Nanobody design against a Klebsiella helix-turn-helix regulator

The starting design was a 121-residue nanobody (VHH), modelled with all three CDRs and part of its framework against a helix-turn-helix transcriptional regulator from Klebsiella. All structures and binding effects described here were predicted by computation, and none was measured.

Target sequence: MNIKPSGELGKKLKSIRVSEGISQSVLSDLTGISISTIKKYESGIIEPGGVTLRRFTTHQSFKKYTLWLMSDETSEAAGQVAPRLNFDEGDTNEH

Starting design: QVQLVESGGGLVQAGGSLRLSCAASGFTVSSHWMHWYRQAPGKEREWVAAITSGDGIQHYADSVKGRFTISRDNAKNTVYLQMNSLKPEDTAVYYCNVGRPGPGDGLNWYWGQGTQVTVSS

This is the structural model for those sequences.
């Protein structure tokens, strides 16, 4: 049986990248994944494999998304979060 | 709304040091990855360093590792680039940059006007 790419993991990786405000080029530098491969993941042409997923889930800057990436869950107590894609327009000194 | 203002550039001898500042307004610097880029004449803009949201982990391009240090002062809403052991090839306009999520899973990119760094031999 052939399994076609769903694109769901690629969309999640894109959400992580966009939520942190980094370019595909910067992500390539941080993870060692080529820009062309990142583009293919984010467009859904190919699915990320286990090696790619380990690069994210063990990366100091991205491991906080591990639970969400793999299971759609979060845990505040464990420091596990979902990507934040909405920001206040007038983000101020009030924080 | 979002504004980034770089300062601290200048003329310096090779081997010297400079500290660049990026004063931000319209958002909280600790809530976003903050970046330094540079552009030398006739070349494409290249990424130099980043400091992550929250815990402030630093990342560097290979060409500047060990010589440059990115940091931030959350109380002043300001990001810094300490540049040591400067070389003539570090000569460029240095830009502060932030990417913020926009509609449709895109990024809105915000750039400062840049500050010139010139390293003489």
């Amino acid at each position: 049986m052939n399994i076609k790419p769903s694109g769901e993991l690629g969309k999640k990786l894109k959400s992580i990248r966009v939520s942190e405000g980094i370019s595909q080029s910067v992500l390539s530098d941080l993870t060692g994944i080529s820009i062309s491969t990142i583009k293919k993941y984010e467009s859904g042409i190919i699915e990320p494999g286990g090696v790619t997923l380990r690069r994210f889930t063990t990366h100091q800057s991205f491991k906080k998304y591990t639970l969400w990436l793999m299971s759609d869950e979060t845990s505040e107590a464990a420091g596990q979060v979902a990507p934040r894609l909405n920001f206040d327009e007038g983000d101020t000194n009030e924080h | 709304q979002v504004q980034l203002v770089e300062s601290g550039g200048g003329l310096v001898q090779a081997g010297g040091s400079l500290r660049l500042s990026c004063a931000a307004s319209g958002f909280t610097v600790s809530s976003h990855w903050m970046h330094w880029y540079r552009q030398a004449p006739g070349k494409e803009r290249e990424w130099v360093a980043a400091i992550t949201s929250g815990d402030g982990i630093q990342h560097y391009a290979d060409s500047v590792k060990g010589r440059f240090t990115i940091s931030r002062d959350n109380a002043k809403n300001t990001v810094y680039l300490q540049m040591n052991s400067l070389k003539p090839e570090d000569t460029a306009v240095y830009y502060c940059n932030v990417g913020r999520p926009g509609p449709g899973d895109g990024l809105n990119w915000y750039w400062g006007q840049g500050t010139q760094v010139t390293v003489s031999s």

Numbering is sequential along each chain and follows no antibody scheme. The binder's Trp33, in CDR1, hydrogen-bonded to target Glu20 and lay against Ile22, Leu30, Ser61 and Phe62. Binder His35 and Trp47 met target Val26, CDR2 reached Glu20, Leu30, Gln60 and Ser61, and CDR3 covered the helix bearing Lys14 and Val18 and the Gly21–Ser23 loop after it. Each trial was compared with the reference, meaning the best design up to that point. Mutated residues are always the binder's, and the partners they touch are the target's.

Trial 1 made Pro101Trp in CDR3, where the proline rested on Val18, Leu85 and Phe87. Predicted binding was worse than for the reference. The variant could not be placed reliably, perhaps because the indole was too bulky for this spot.

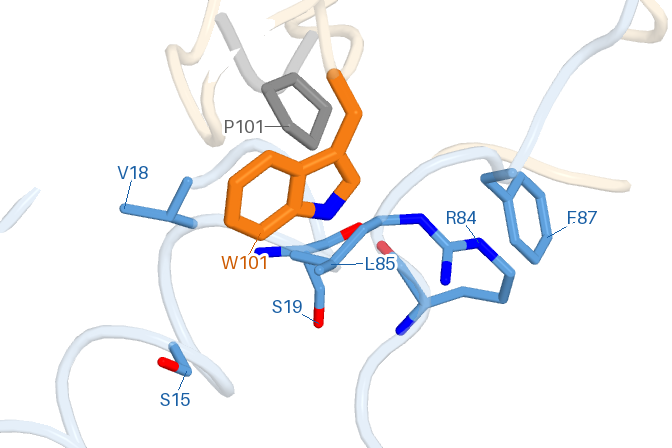
Pro101Trp near target Val18, Leu85 and Phe87, with the old side chain gray, the new one orange and target residues blue. Throughout, dashed lines are the polar contacts of just the one model drawn; only those that persist from model to model count as bonds in the text.

Trial 2 combined Arg100Ile and Trp109Asp in CDR3. The arginine grazed Phe87, Asp88 and Asp91, while the tryptophan covered Gly21, Ile22 and Ser23. Together they compromised the modelled affinity. No dependable pose emerged; replacing an aromatic cover with a small carboxylate is a plausible cause, though it was not isolated.

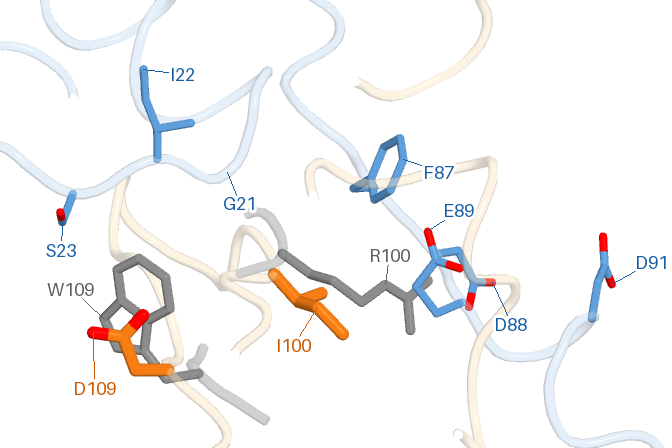
Trp109Asp and Arg100Ile with target Gly21–Ser23, Phe87 and Asp88.

Trial 3 made Leu107Ile, at a CDR3 residue lying against Val18 and Gly21. In silico, this raised affinity, and the variant became the reference. Isoleucine kept both partners, and binder Pro101 gained contact with Ser19, suggesting that the β-branched side chain seated the loop better on the helix.

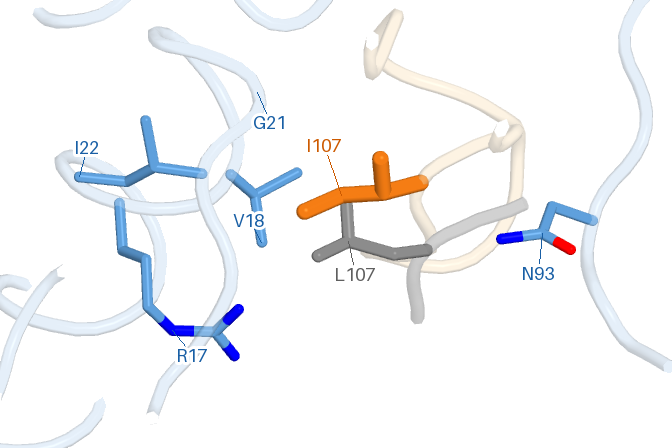
Leu107Ile beside target Val18, Gly21 and Ile22.

Trial 4 brought together His35Trp, Arg100Gly and Pro101Gln. The histidine touched Val26, the arginine formed a salt bridge with Asp88, and the proline met Val18 and Ser19. Predicted binding went sharply downward. The model gave no trustworthy placement, so crowding at 35, the missing salt bridge and a looser CDR3 all remained possible causes.

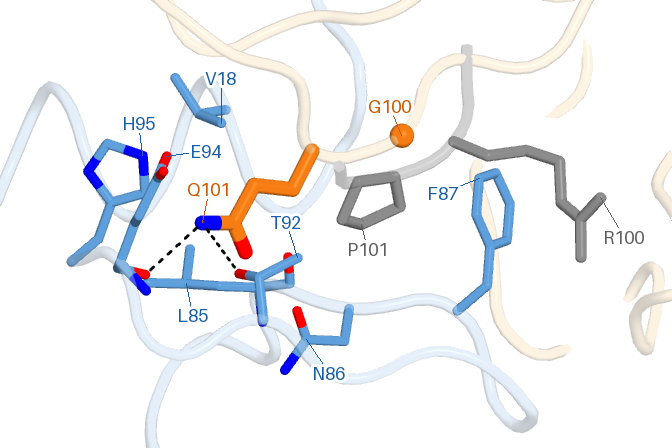
Pro101Gln and Arg100Gly with target Val18, Leu85 and Phe87.

Trial 5 made Tyr110Asp, at a CDR3 tyrosine that only brushed Gly90. The variant was computed to be about equivalent to the reference and was not kept. The pose shifted and the aspartate found no lasting partner, so the tyrosine's contact probably mattered little.

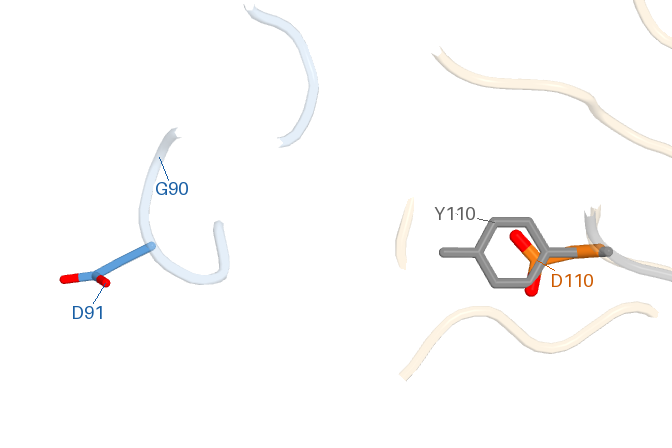
Tyr110Asp near target Gly90 and Asp91.

Trial 6 combined Gly102Tyr, Ile107Val and Tyr110Val in CDR3. The glycine skimmed Phe87, the isoleucine lay on Val18 and Gly21, and the tyrosine brushed Gly90. The set impaired predicted affinity. The pose moved, Val107 kept the same partners, and the other two new residues held none. The shorter side chain at 107 may have filled its site less well.

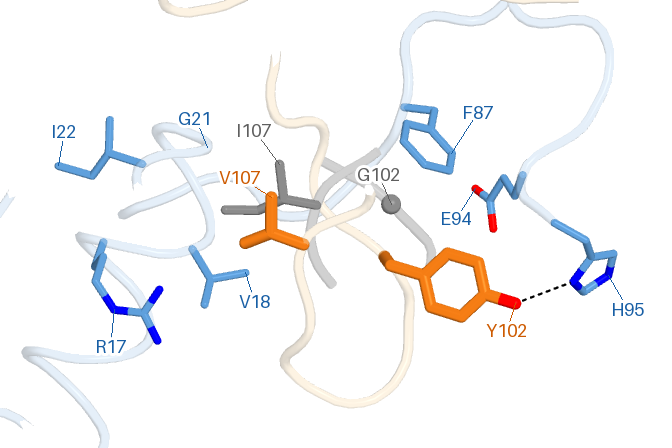
Ile107Val and Gly102Tyr with target Val18, Gly21 and Phe87.

Trial 7 paired Asp105Tyr with Trp109Phe in CDR3. The aspartate had slight contact with Lys14 and Val18, and the tryptophan spanned Gly21 to Ser23. In the model the pair strengthened binding, and both were carried forward. Tyr105 lay against Lys14 and Ser15, while Phe109 retained Ser23. An aromatic ring can cover the aliphatic stem of a lysine, which may have helped, but neither mutation was tried alone.

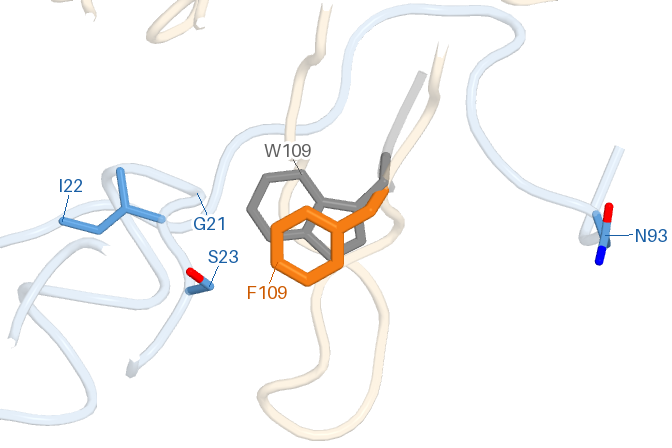
Trp109Phe beside target Gly21, Ile22 and Ser23.

Trial 8 made His32Asp in CDR1 and Gly99Asp in CDR3. The histidine by then had no regular partner, and the glycine just reached Gly21. The computed direction for binding was steeply down. No convincing pose was found. Position 99 may lack room for a side chain, and the target's acidic tail may repel added carboxylates.

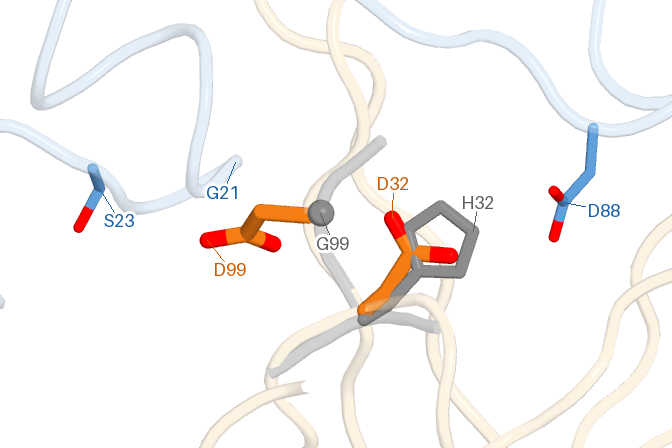
Gly99Asp and His32Asp, laid onto the earlier design's pose, with target Gly21, Ser23 and Asp88.

Trial 9 paired Ile57Leu in CDR2, where the isoleucine leaned on Gln60, with Asn108Ala in CDR3, where the asparagine grazed Asp91. Predicted binding roughly matched the reference, which stayed in place. Leucine took over the Gln60 contact and alanine had no stable partner, consistent with a conservative swap and the loss of a marginal contact.

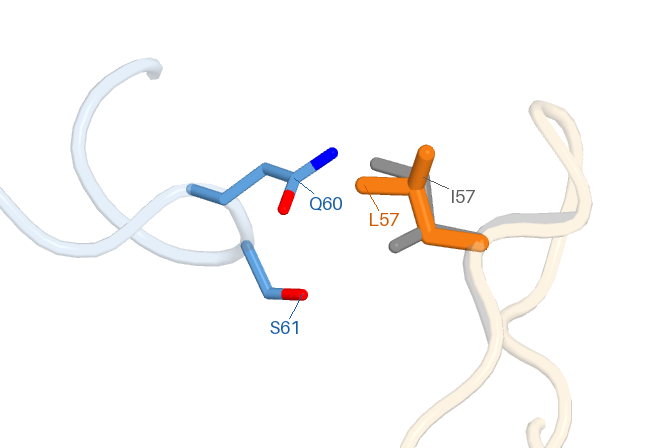
Ile57Leu beside target Gln60 and Ser61.

Trial 10 again made Ile57Leu against Gln60, now with Pro103Arg at a CDR3 position lacking a steady partner. Modelled affinity was essentially conserved, and neither was kept. Leu57 held Gln60 and Arg103 settled against Phe87, an added contact that apparently brought little.

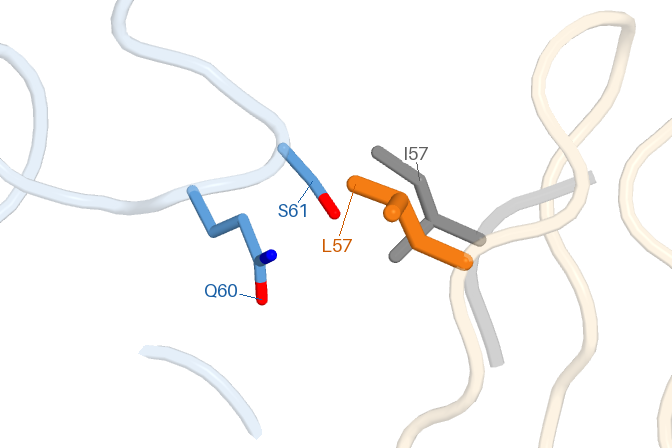
Ile57Leu with target Gln60 and Ser61.

Trial 11 combined Phe27Trp in CDR1 with Pro101Leu and Gly102Asn. Of the old residues only the proline had persistent contacts, with Val18 and Ser19. In silico, affinity hardly changed, and the reference stood. Trp27 stayed free, Leu101 met Val18 and Leu85 through Phe87, and Asn102 touched Asn93 and hydrogen-bonded to the Thr92 backbone. Binder Pro103 gained Thr92, but Tyr105 lost Ser15, so gains on the tail may have been offset on the helix.

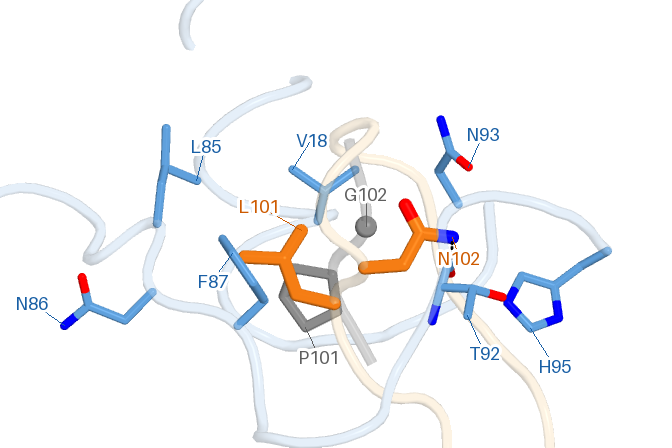
Pro101Leu and Gly102Asn with target Val18, Leu85–Phe87, Thr92 and Asn93.

Trial 12 made His32Tyr, Ile57Leu and Gly102Gln, where only the isoleucine had a regular partner, Gln60. Predicted binding moved upward, giving a new reference. Leu57 kept Gln60, Tyr32 brushed Asp88 and Asp91, Gln102 brushed Phe87 and Asp88, and binder Pro101 gained Gly21. Ile57Leu had appeared in two neutral trials, which points tentatively to the other mutations, though their light contacts explain little.

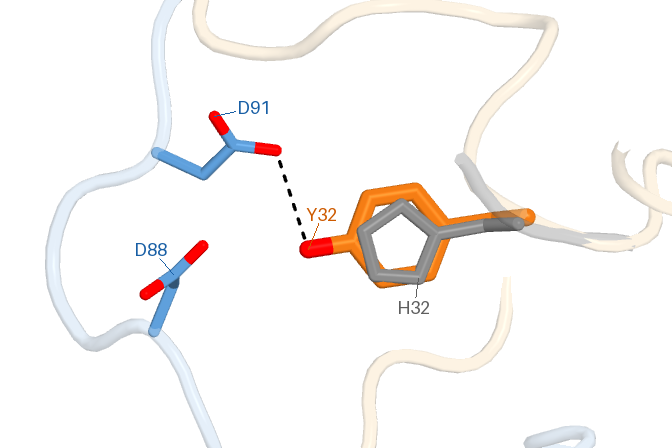
His32Tyr near target Asp88 and Asp91.

Trial 13 made Gln58Thr, at a CDR2 residue with no sustained target contact. It was computed to be about level with the reference and was set aside. Threonine also stayed clear of the target. Binder Ser53 lost its hydrogen bond to Glu20 and Tyr105 lost Leu85, suggesting that neither contact was essential.

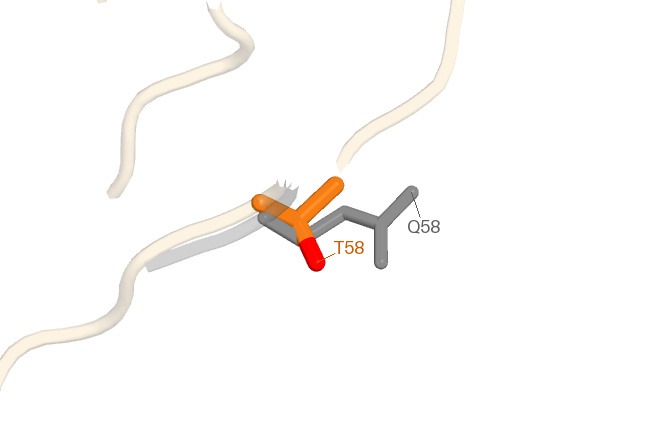
Gln58Thr, with no target residue close enough to be drawn.

Trial 14 made Gly106Asp in CDR3, where the glycine skimmed Val18. Predicted affinity was largely preserved, and the reference was unchanged. Aspartate touched Val18 just as lightly, and binder Tyr105 again lost Leu85. The new side chain probably faced solvent.

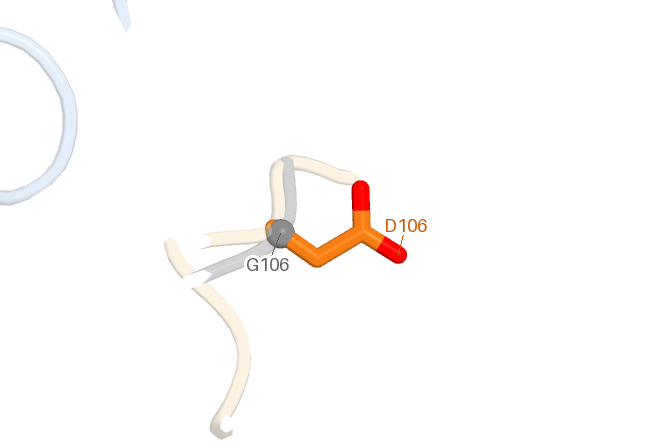
Gly106Asp, with no target residue near enough to be shown.

Trial 15 combined Arg100Ile, Tyr105Leu and Phe109Asp. The arginine grazed Asp88 through Asp91, the tyrosine lay on Lys14 and Leu85, and the phenylalanine on Ser23. In the model these lowered affinity. Leu105 touched Lys14, Ser15, Val18 and Leu85, while Ile100 and Asp109 held nothing steadily. As in trial 2, losing the ring at 109 was a likely cost.

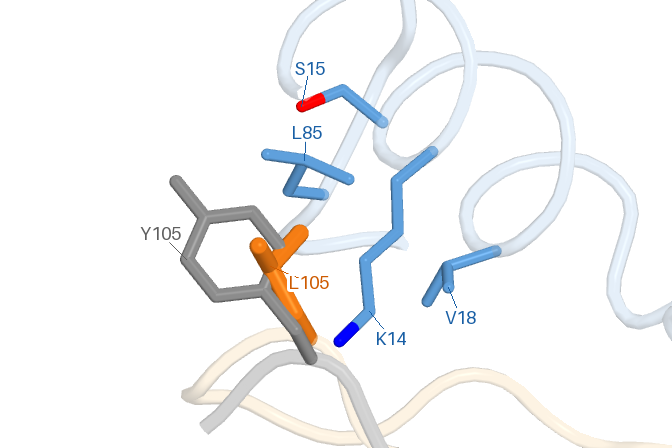
Tyr105Leu with target Lys14, Ser15, Val18 and Leu85.

Trial 16 made Tyr32Asp, Gly99Thr and Gly106Val, whose old residues lightly touched Asp88 and Asp91, Gly21, and Val18, respectively. Computed binding fell a long way. Thr99 hydrogen-bonded to the Gly21 backbone and Val106 still skimmed Val18, but Asp32 had no partner and binder Pro101 lost Ser19. As in trial 8, an acid at 32 came with a side chain at 99, so charge repulsion and crowding could not be separated.

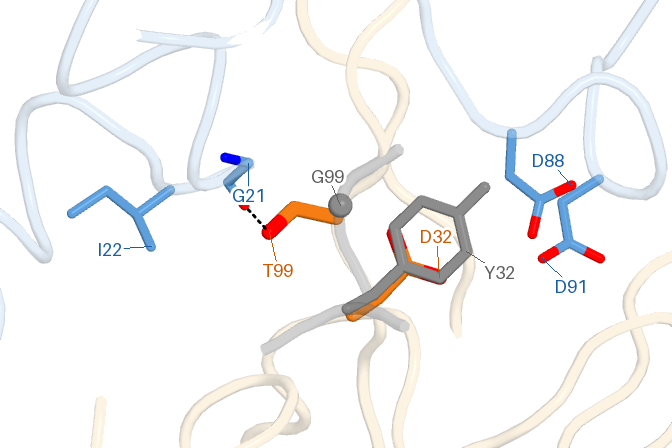
Gly99Thr and Tyr32Asp with target Gly21, Ile22, Asp88 and Asp91.

Trial 17 paired Pro101His with Ile107Arg. Both old residues lay on Val18 and Gly21, the proline also reaching Ser19 and Phe87, and the isoleucine Ile22. The prediction was far worse than for the reference. No reliable pose was obtained, plausibly because larger, polar side chains did not suit this mostly nonpolar patch.

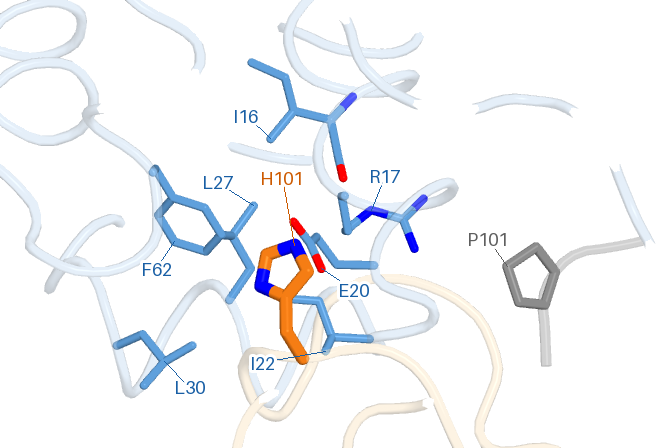
Pro101His, laid onto the earlier design's pose, with target Arg17, Glu20, Ile22 and Phe62.

Trial 18 combined Gln58Thr, Arg100Ile and Pro103Arg. The glutamine had no steady partner, the arginine grazed Asp88 through Asp91, and the proline rested on Phe87. The set improved predicted affinity and became the reference. Thr58 and Ile100 made no lasting contacts, Arg103 brushed Asn86 and Asp88, and binder Pro101 lost Val18 and Ser19. These contacts do not explain the gain, although Ile100's presence here strengthens the suspicion against Asp109 in trials 2 and 15.

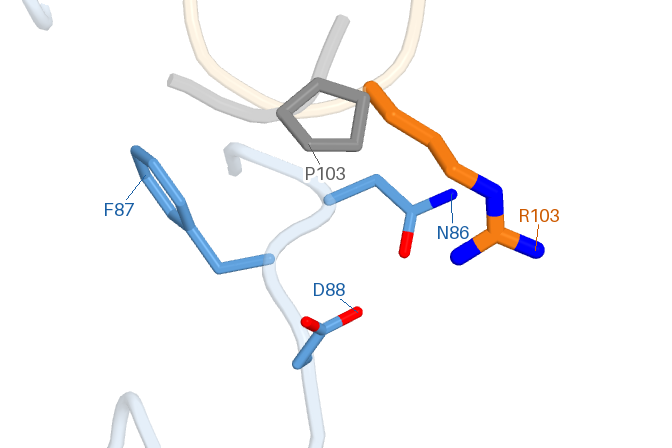
Pro103Arg near target Asn86, Phe87 and Asp88.

The trial 18 design was the best overall, with a confidently modelled interface and far better predicted binding than the start. It carried His32Tyr, Ile57Leu, Gln58Thr, Arg100Ile, Gly102Gln, Pro103Arg, Asp105Tyr, Leu107Ile and Trp109Phe.

Final design: QVQLVESGGGLVQAGGSLRLSCAASGFTVSSYWMHWYRQAPGKEREWVAAITSGDGLTHYADSVKGRFTISRDNAKNTVYLQMNSLKPEDTAVYYCNVGIPQRGYGINFYWGQGTQVTVSS

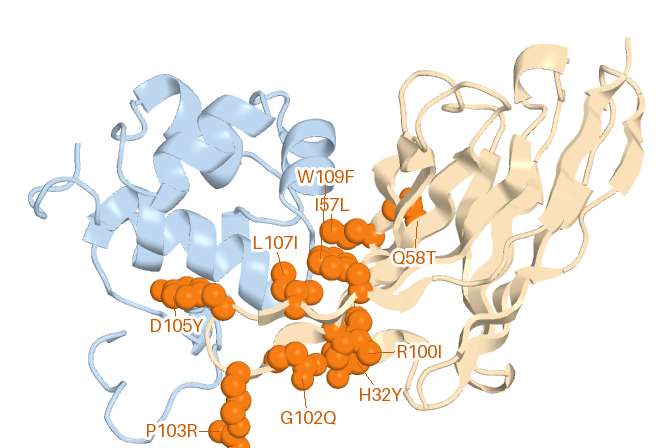
The whole final complex, with the target pale blue, the binder pale orange and side chains that differ from the start as orange spheres.

The predictions favor a binder that covers the target's Lys14–Ser23 stretch with nonpolar and aromatic CDR3 side chains. In the best design, Ile107 lay on Val18 and Gly21, Tyr105 on Lys14, Val18, Leu85 and Phe87, Phe109 on Ile22 and Ser23, and Pro101 on Gly21, while Gly104 made a backbone hydrogen bond to Asn86. Beside them, binder Trp33 and His59 combined ring packing on Leu30 with hydrogen bonds to Glu20 and Ser61, respectively. Binder His35 covered Val26, Trp47 met Asp29 and Leu30, and an aliphatic residue at 57 served Gln60. Positions 33, 47 and 59 were never varied, so their importance rests on contacts alone.

The models argue against tryptophan at binder position 101 and, less directly because the mutations came in groups, against polar residues at 101 or 107, aspartate at 32 or 109, and replacing Gly99. Extra contacts with the target's tail did not reliably improve predicted binding.